Target, a type II toxin-antitoxin system HigB family toxin from the Bacteroidota/Chlorobiota group: MKPIRNLIDEIENGNFESPQELIKTRPDADCVHGGEFYFFDINIHRTLILIEFEENGAATIVWAGNHDDYELTFKNNRKVIKKWLRDNDWI

Starting antibody Fv, numbered sequentially along each chain: VH: EVQLVQSGAEVKKPGSSVKVSCKASGYTFRSSVISWVRQAPGQGLEWMGEIIVVLDFPYYAQKFQGRVTITADESTSTAYMELSSLRSEDTAVYYCARGDISIGGLLYWGQGTLVTVSS VL: NFMLTQPHSVSESPGKTVTISCTRSSGRIRNKFLQWYQQRPGSAPTTVIYRGSNRPSGVPDRFSGSIDSSSNSASLTISGLKTEDEADYYCQSYDSGHRAFVFGGGTKLTVL

Computed backbone of the complex, before any changes:
Amino acid sequence: MKPIRNLIDEIENGNFESPQELIKTRPDADCVHGGEFYFFDINIHRTLILIEFEENGAATIVWAGNHDDYELTFKNNRKVIKKWLRDNDWI
Amino acid sequence: EVQLVQSGAEVKKPGSSVKVSCKASGYTFRSSVISWVRQAPGQGLEWMGEIIVVLDFPYYAQKFQGRVTITADESTSTAYMELSSLRSEDTAVYYCARGDISIGGLLYWGQGTLVTVSS
Amino acid sequence: NFMLTQPHSVSESPGKTVTISCTRSSGRIRNKFLQWYQQRPGSAPTTVIYRGSNRPSGVPDRFSGSIDSSSNSASLTISGLKTEDEADYYCQSYDSGHRAFVFGGGTKLTVL
Repeated sequence: MKPIRNLIDEIENGNFESPQELIKTRPDADCVHGGEFYFFDINIHRTLILIEFEENGAATIVWAGNHDDYELTFKNNRKVIKKWLRDNDWI
Repeated sequence: EVQLVQSGAEVKKPGSSVKVSCKASGYTFRSSVISWVRQAPGQGLEWMGEIIVVLDFPYYAQKFQGRVTITADESTSTAYMELSSLRSEDTAVYYCARGDISIGGLLYWGQGTLVTVSS
Repeated sequence: NFMLTQPHSVSESPGKTVTISCTRSSGRIRNKFLQWYQQRPGSAPTTVIYRGSNRPSGVPDRFSGSIDSSSNSASLTISGLKTEDEADYYCQSYDSGHRAFVFGGGTKLTVL
């Protein structure tokens, strides 16, 4: 099974009700906005996932790319990430 | 300009398989989500599944799980949908449609491929 | 796991305004997962609204979309109706629990 499938299944089967529960299971989760948007490193990819704790931890892939794609899109900058989320109507 | 060009119409017998292609141009194929949507004669739109191209990661509607395979080839900017064990009720126009992961929906549609399943 | 309910048909005269509704049966309707597609007879669908209220390039500003959280519904509004607006219209949302797109049943718009 592919690593991203494993991650999605883990998040959704865990039925996490809070960011704290998620981070206990996945300490590698990098929260970047609102307690609901997380980057994960999966092989050579960075994947931005929306986790909806009110929907039993439903996971939505919001963005994915390699590290070069990540740097081009987000410039390693939290403010750029937030602007991108707003520009794409995620927040 | 974004374009999605699908392979031509097909006539198939029950029990066989069909593979429809969808060639994309006019943007970076890697960053896209390619969905497959079908429409039986006189009916509405039905989502079959999608692939997140950069991840090579397909999702399938539960109804089609086990019968549909969605793939993508970045080197040719082409997505494929294969539907097996065809039945007469699979007669439909099959569309590919492109969105960005961030859109949560579809922006560009292919012209459609009529697949007729008849004995 | 939810349905999107649209009226089967609507009709209105050229130059007038029509509104097509799309009601979600369970779970909350959200802008970021709400699209509208137009399909003229014999043609592929085209996108007229994405993420609730945004228009793709080339779509006239007389097409608009909105969400009403209290009725858990979305609306496509077409003002200044033209005969070329006669088409089937589908709303579409996302079922996060099944990672699946859900289409409404479609609405036939007749411009008389």

All structures and substitution effects below came from computational predictions rather than measurements.

## Round 1: light-chain K32R

Light-chain K32R was predicted to leave binding about as it was. The lysine had rested against target W90. Arginine kept that contact, hydrogen-bonded to the W90 backbone and reached target D89, but the extra contacts brought no clear benefit. The starting design remained the current lead.

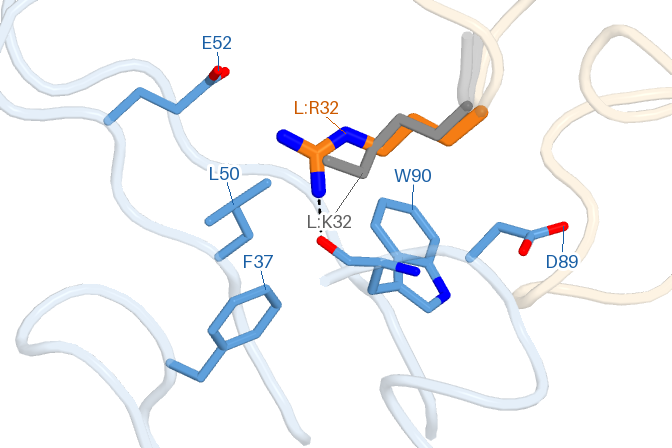
Light-chain K32R, with the old side chain gray, the new one orange and target residues, including D89 and W90, blue. Dashes in these pictures mark polar contacts in a single prediction; the discussion ignores those that don't recur across predictions.

## Round 2: heavy-chain L55T + light-chain S96R

The predicted effect of heavy-chain L55T + light-chain S96R on binding was severely detrimental. The leucine had covered target H45 and A64, while the serine only grazed the target around E52 and T60. The variant could not be placed reliably, so lost hydrophobic coverage and crowding by arginine were only possible explanations.

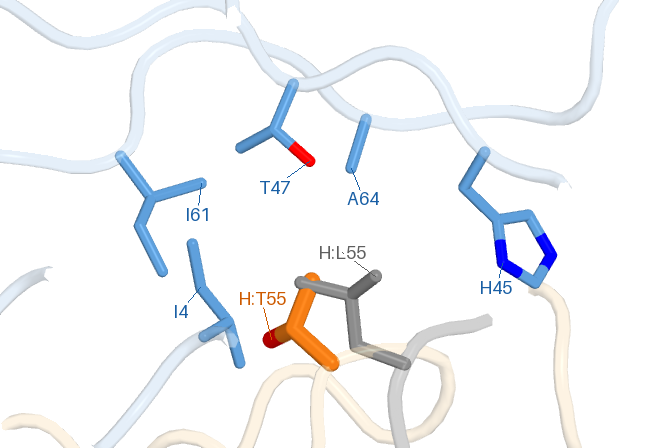
Heavy-chain L55T near target I4, H45, I61 and A64.

## Round 3: heavy-chain I101F + light-chain R51A

Much tighter binding was computed for heavy-chain I101F + light-chain R51A, which became the current lead. Isoleucine had lain along target strand residues I61, V62 and W63. Phenylalanine gave up I61 but extended to A64 and helix residue W84, suggesting that a broad ring suited this nonpolar patch.

The light-chain alanine lost arginine's salt bridge to target D89 and hydrogen bond to the N88 backbone. Meanwhile, light-chain K32, Y94 and S96 gained hydrogen bonds to target N88, T60 and E52, respectively. This round alone could not separate the substitutions.

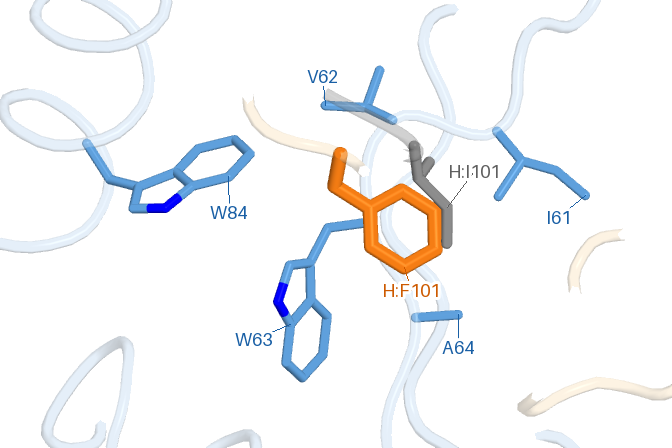
Heavy-chain I101F beside target V62, W63, A64 and W84.

## Round 4: heavy-chain F101M + light-chain R28H

When introduced into the current lead, heavy-chain F101M + light-chain R28H impaired predicted binding. Methionine retained target W63 and A64 but lost V62 and W84, and heavy-chain V54 lost its backbone hydrogen bond to target H45. Neither residue at light-chain position 28 held a steady contact, so losing the ring was the likelier, though unproven, cause.

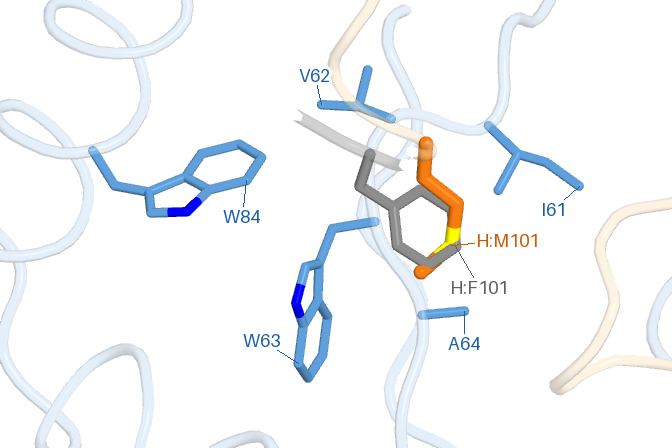
Heavy-chain F101M with target V62, W63, A64 and W84.

## Round 5: heavy-chain I52L + light-chain K32T

Heavy-chain I52L + light-chain K32T was predicted to weaken binding greatly. Isoleucine had touched target I61, and lysine had spanned the target's N88 backbone, D89 and W90. A short, uncharged threonine might have served that acidic loop poorly, but no dependable model of the complex emerged to support this.

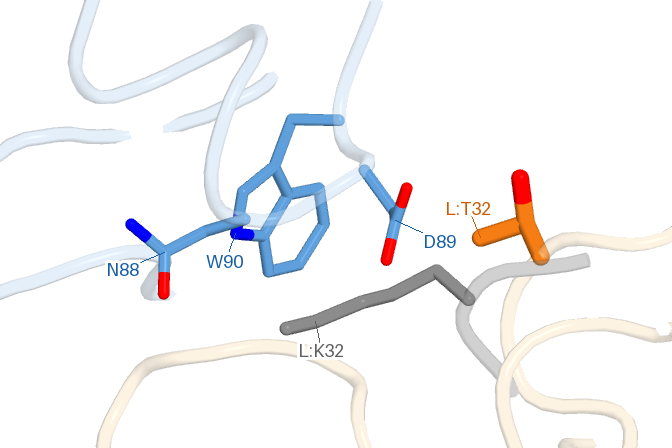
Light-chain K32T near target N88, D89 and W90.

## Round 6: heavy-chain F101I

The modelled effect of heavy-chain F101I on binding was strongly detrimental. Isoleucine held target V62 and W63 but fell short of A64 and W84, and a renewed contact between heavy-chain S102 and target W84 did not compensate. This lone reversion isolated the value of phenylalanine, probably a matter of its reach and flat surface.

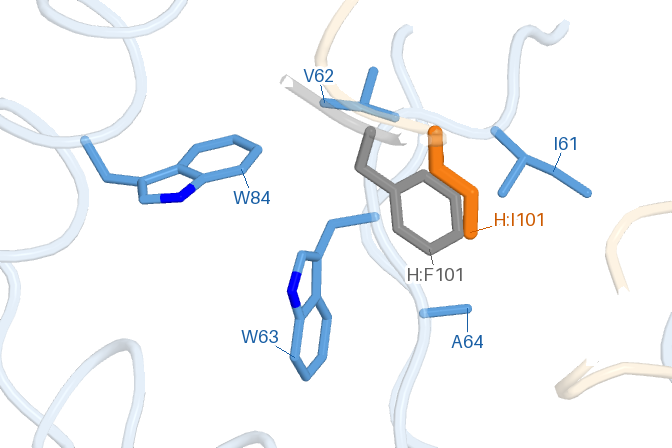
Heavy-chain F101I beside target V62, W63, A64 and W84.

## Round 7: heavy-chain P58D

Tighter binding was computed for heavy-chain P58D, and it joined the current lead. Proline had offered only a backbone hydrogen bond to target helix residue R5. Aspartate preserved that bond and added a salt bridge to the same arginine, making charge pairing the likely source of the gain.

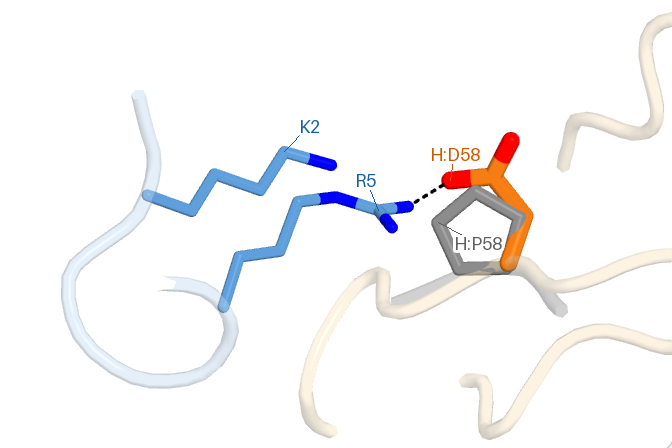
Heavy-chain P58D with target K2 and R5.

## Round 8: heavy-chain G104K + light-chain K32R

Once introduced, heavy-chain G104K + light-chain K32R sharply impaired predicted binding. Glycine had made no lasting contact, and its replacement merely brushed target T60 and I61. The light-chain arginine engaged target W90 but lost lysine's contacts with N88 and D89. Since K32R had been neutral earlier, suspicion fell on putting a long, charged residue in place of a flexible glycine, although the contacts did not settle this.

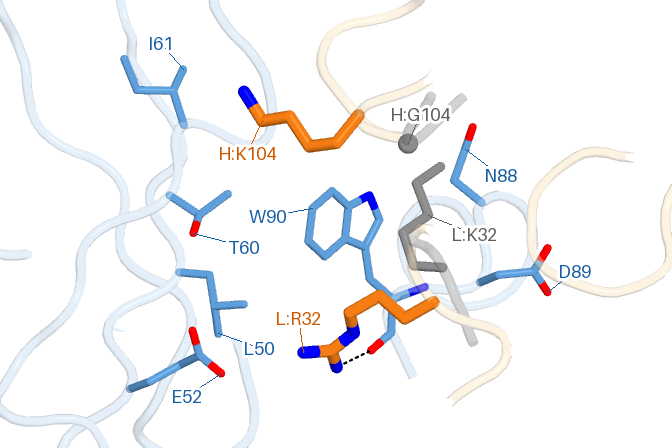
Heavy-chain G104K and light-chain K32R with target T60, I61, N88, D89 and W90.

## Round 9: heavy-chain I52L + light-chain A51K

Heavy-chain I52L + light-chain A51K was predicted to weaken binding. Leucine met target I61 as isoleucine had. Where alanine had touched only target D89, lysine also reached W90 and bonded to the N88 backbone. However, light-chain K32 lost its hold on target N88 and D89, and light-chain N54 lost its bond to D89. The lysines may have competed for one site, and new salt bridges elsewhere did not rescue the pair.

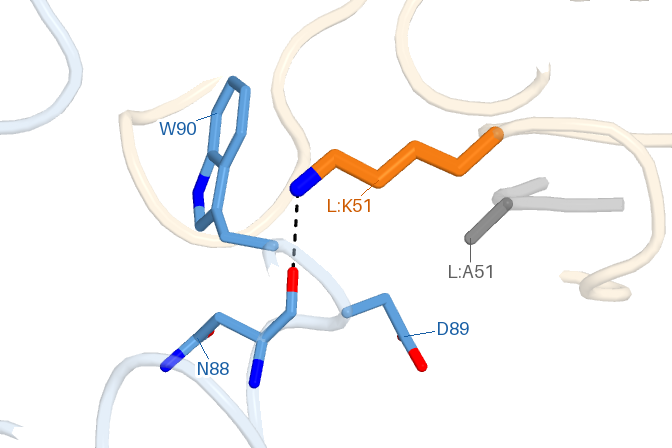
Light-chain A51K beside target N88, D89 and W90.

## Round 10: heavy-chain F101I + light-chain A51R

The computed effect of heavy-chain F101I + light-chain A51R on binding was detrimental. Arginine restored the salt bridge to target D89, but isoleucine traded target A64 and W84 for I61. Heavy-chain R30 also lost target D69, and heavy-chain V54 lost target H45 and A64. The recovered charge pair apparently could not make up for the ring.

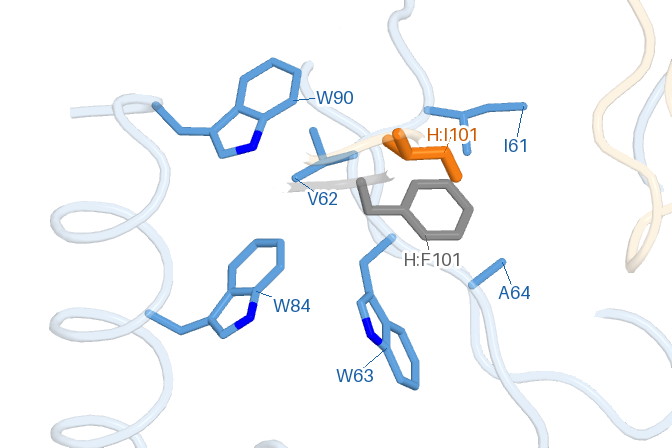
Heavy-chain F101I among target I61, V62, W63, A64 and W84.

## Round 11: light-chain K32R + A51R

Tighter binding was computed for light-chain K32R + A51R, which became the current lead. Light-chain R32 kept lysine's contacts with target N88, D89 and W90. Light-chain R51 went beyond alanine, forming a salt bridge with target D89, leaning on N88 and bonding to the D87 backbone.

Elsewhere, heavy-chain S102 regained its bond to target N88, while losses included the salt bridge from light-chain R30 to target E52. Arginines plausibly suited the backbone carbonyls and acidic side chain at this helix end, but the gain belonged to the pair.

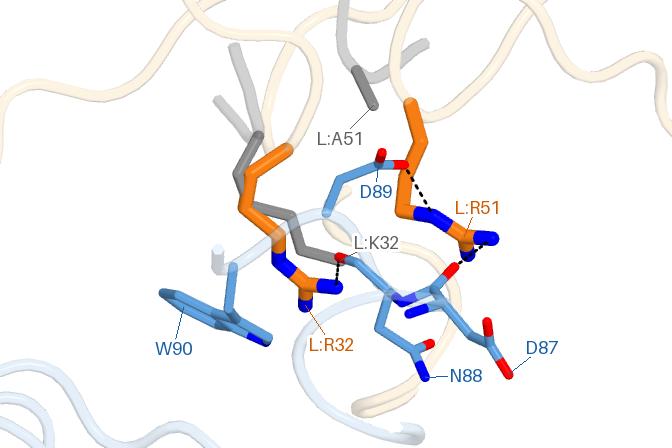
Light-chain K32R + A51R with target D87, N88, D89 and W90.

## Round 12: heavy-chain L55Y + light-chain R51N

Placed in the current lead, heavy-chain L55Y + light-chain R51N severely impaired predicted binding. Leucine had nestled among target I4, H45, I61 and A64, where tyrosine may have been too large. Asparagine could not have kept the salt bridge to target D89. With no trustworthy bound structure, neither explanation could be checked.

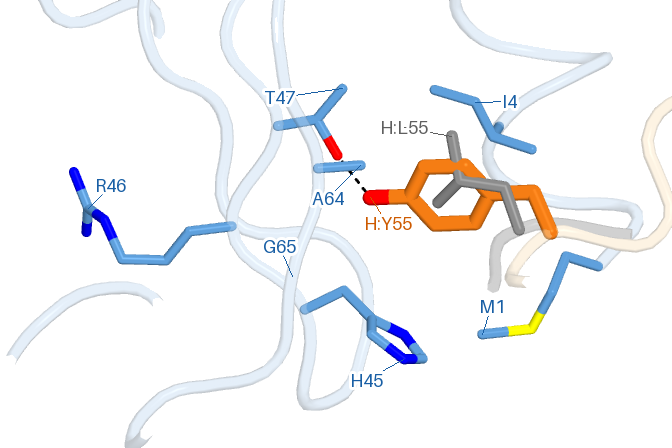
Heavy-chain L55Y near target I4, H45, T47 and A64.

## Round 13: heavy-chain F57Y + D58P

Heavy-chain F57Y + D58P was predicted to weaken binding greatly. Tyrosine kept target I4, R5 and I61 but lost I8. Proline removed the salt bridges to target K2 and R5, and heavy-chain D56 lost its backbone bond to K2. The result agreed with round 7, though any separate cost of tyrosine's hydroxyl remained unknown.

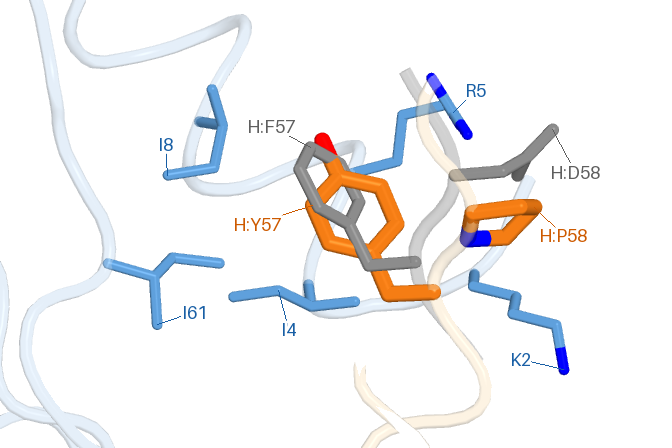
Heavy-chain F57Y + D58P with target K2, I4, R5, I8 and I61.

## Round 14: heavy-chain S102N

The predicted effect of heavy-chain S102N on binding was roughly neutral, and it was not kept. Serine's hydrogen bond to target N88 gave way to one from asparagine to target W84, apparently an even exchange along the same helix.

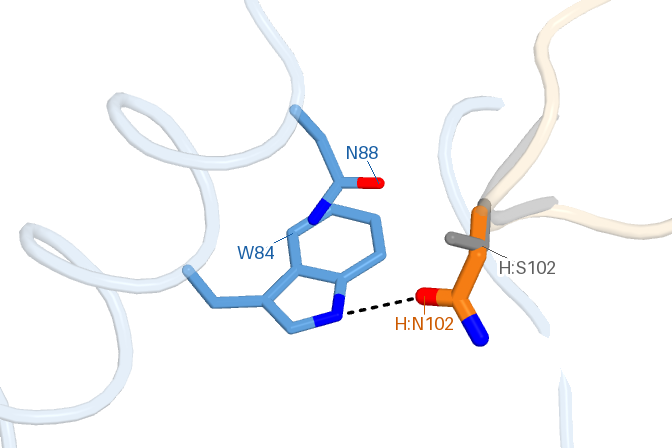
Heavy-chain S102N beside target W84 and N88.

## Round 15: light-chain G97S

Essentially unaltered binding was computed for light-chain G97S, so glycine stayed. It had only skimmed target A58, and serine made similarly faint contact with A58 and E55, as might be expected at the edge of an interface.

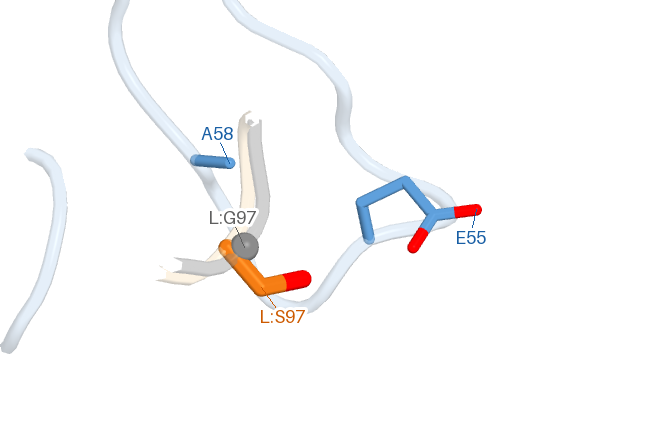
Light-chain G97S near target E55 and A58.

## Round 16: heavy-chain S102H + light-chain R32T

Introducing heavy-chain S102H + light-chain R32T impaired modelled binding. Histidine lost serine's hydrogen bond to target N88. Threonine still touched target W90 but bonded to the backbone of D89 instead of N88. Both substitutions thus loosened the hold on N88, and either could have contributed.

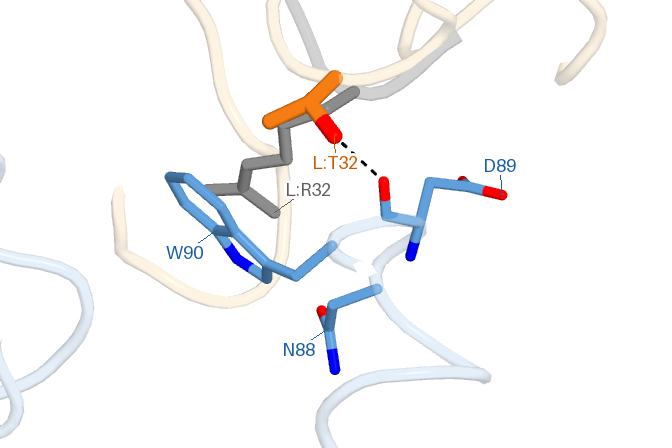
Light-chain R32T with target N88, D89 and W90.

## Round 17: light-chain N31R + R32K

Light-chain N31R + R32K was predicted to leave binding much the same, and the current lead stood. Arginine added a salt bridge to target D89, which asparagine had only touched, while lysine preserved the contacts at position 32. Gains at target H45, E52 and T60 may have been offset by hydrogen bonds lost at D87 and N88.

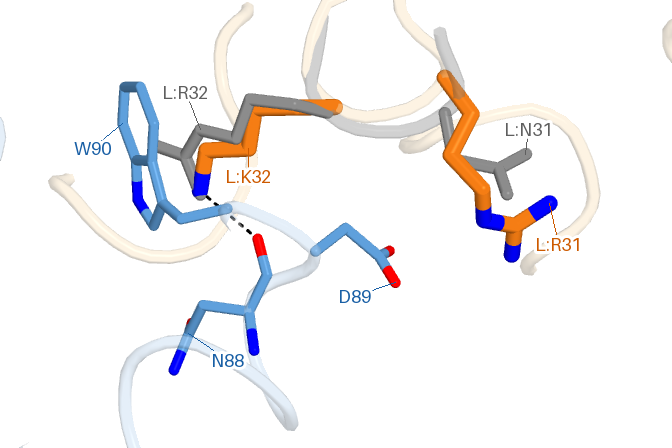
Light-chain N31R + R32K beside target N88, D89 and W90.

## The best design

The round 11 design ranked highest, with predicted binding far better than the start. It carried heavy-chain I101F + P58D and light-chain K32R, with light-chain position 51 back at its original arginine.

Its sequence: VH: EVQLVQSGAEVKKPGSSVKVSCKASGYTFRSSVISWVRQAPGQGLEWMGEIIVVLDFDYYAQKFQGRVTITADESTSTAYMELSSLRSEDTAVYYCARGDFSIGGLLYWGQGTLVTVSS VL: NFMLTQPHSVSESPGKTVTISCTRSSGRIRNRFLQWYQQRPGSAPTTVIYRGSNRPSGVPDRFSGSIDSSSNSASLTISGLKTEDEADYYCQSYDSGHRAFVFGGGTKLTVL

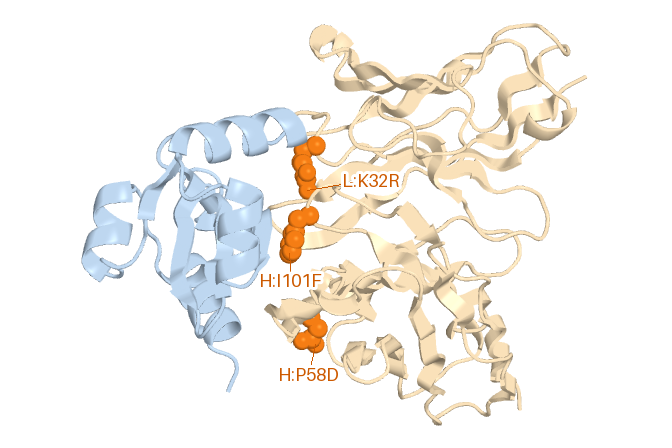
The final complex, with the target pale blue, the binder pale orange and side chains that differ from the start as orange spheres.

## What the predictions favored

At the target's V62–A64 strand, the predictions favored phenylalanine at heavy-chain position 101, clearly over isoleucine and probably over methionine. Heavy-chain I52, L55 and F57 covered the adjoining hydrophobic surface around target I4 and I61. Target K2 and R5 were best met by acidic residues, supplied by heavy-chain D56 and D58.

The target's D87–W90 stretch favored long, positive hydrogen-bond donors: arginine at light-chain position 51 and arginine or lysine at 32, with light-chain F33 against target W90. Heavy-chain position 102 accepted either serine or asparagine.

The predictions argued against threonine or tyrosine at heavy-chain position 55, leucine at 52, tyrosine at 57 and lysine at 104, as well as threonine at light-chain position 32 and lysine or asparagine at 51. All were tested only in pairs, so each warning was provisional. Extra contacts alone did not ensure better predicted binding, and the clearest gains came from aromatic coverage and a well-placed charge pair.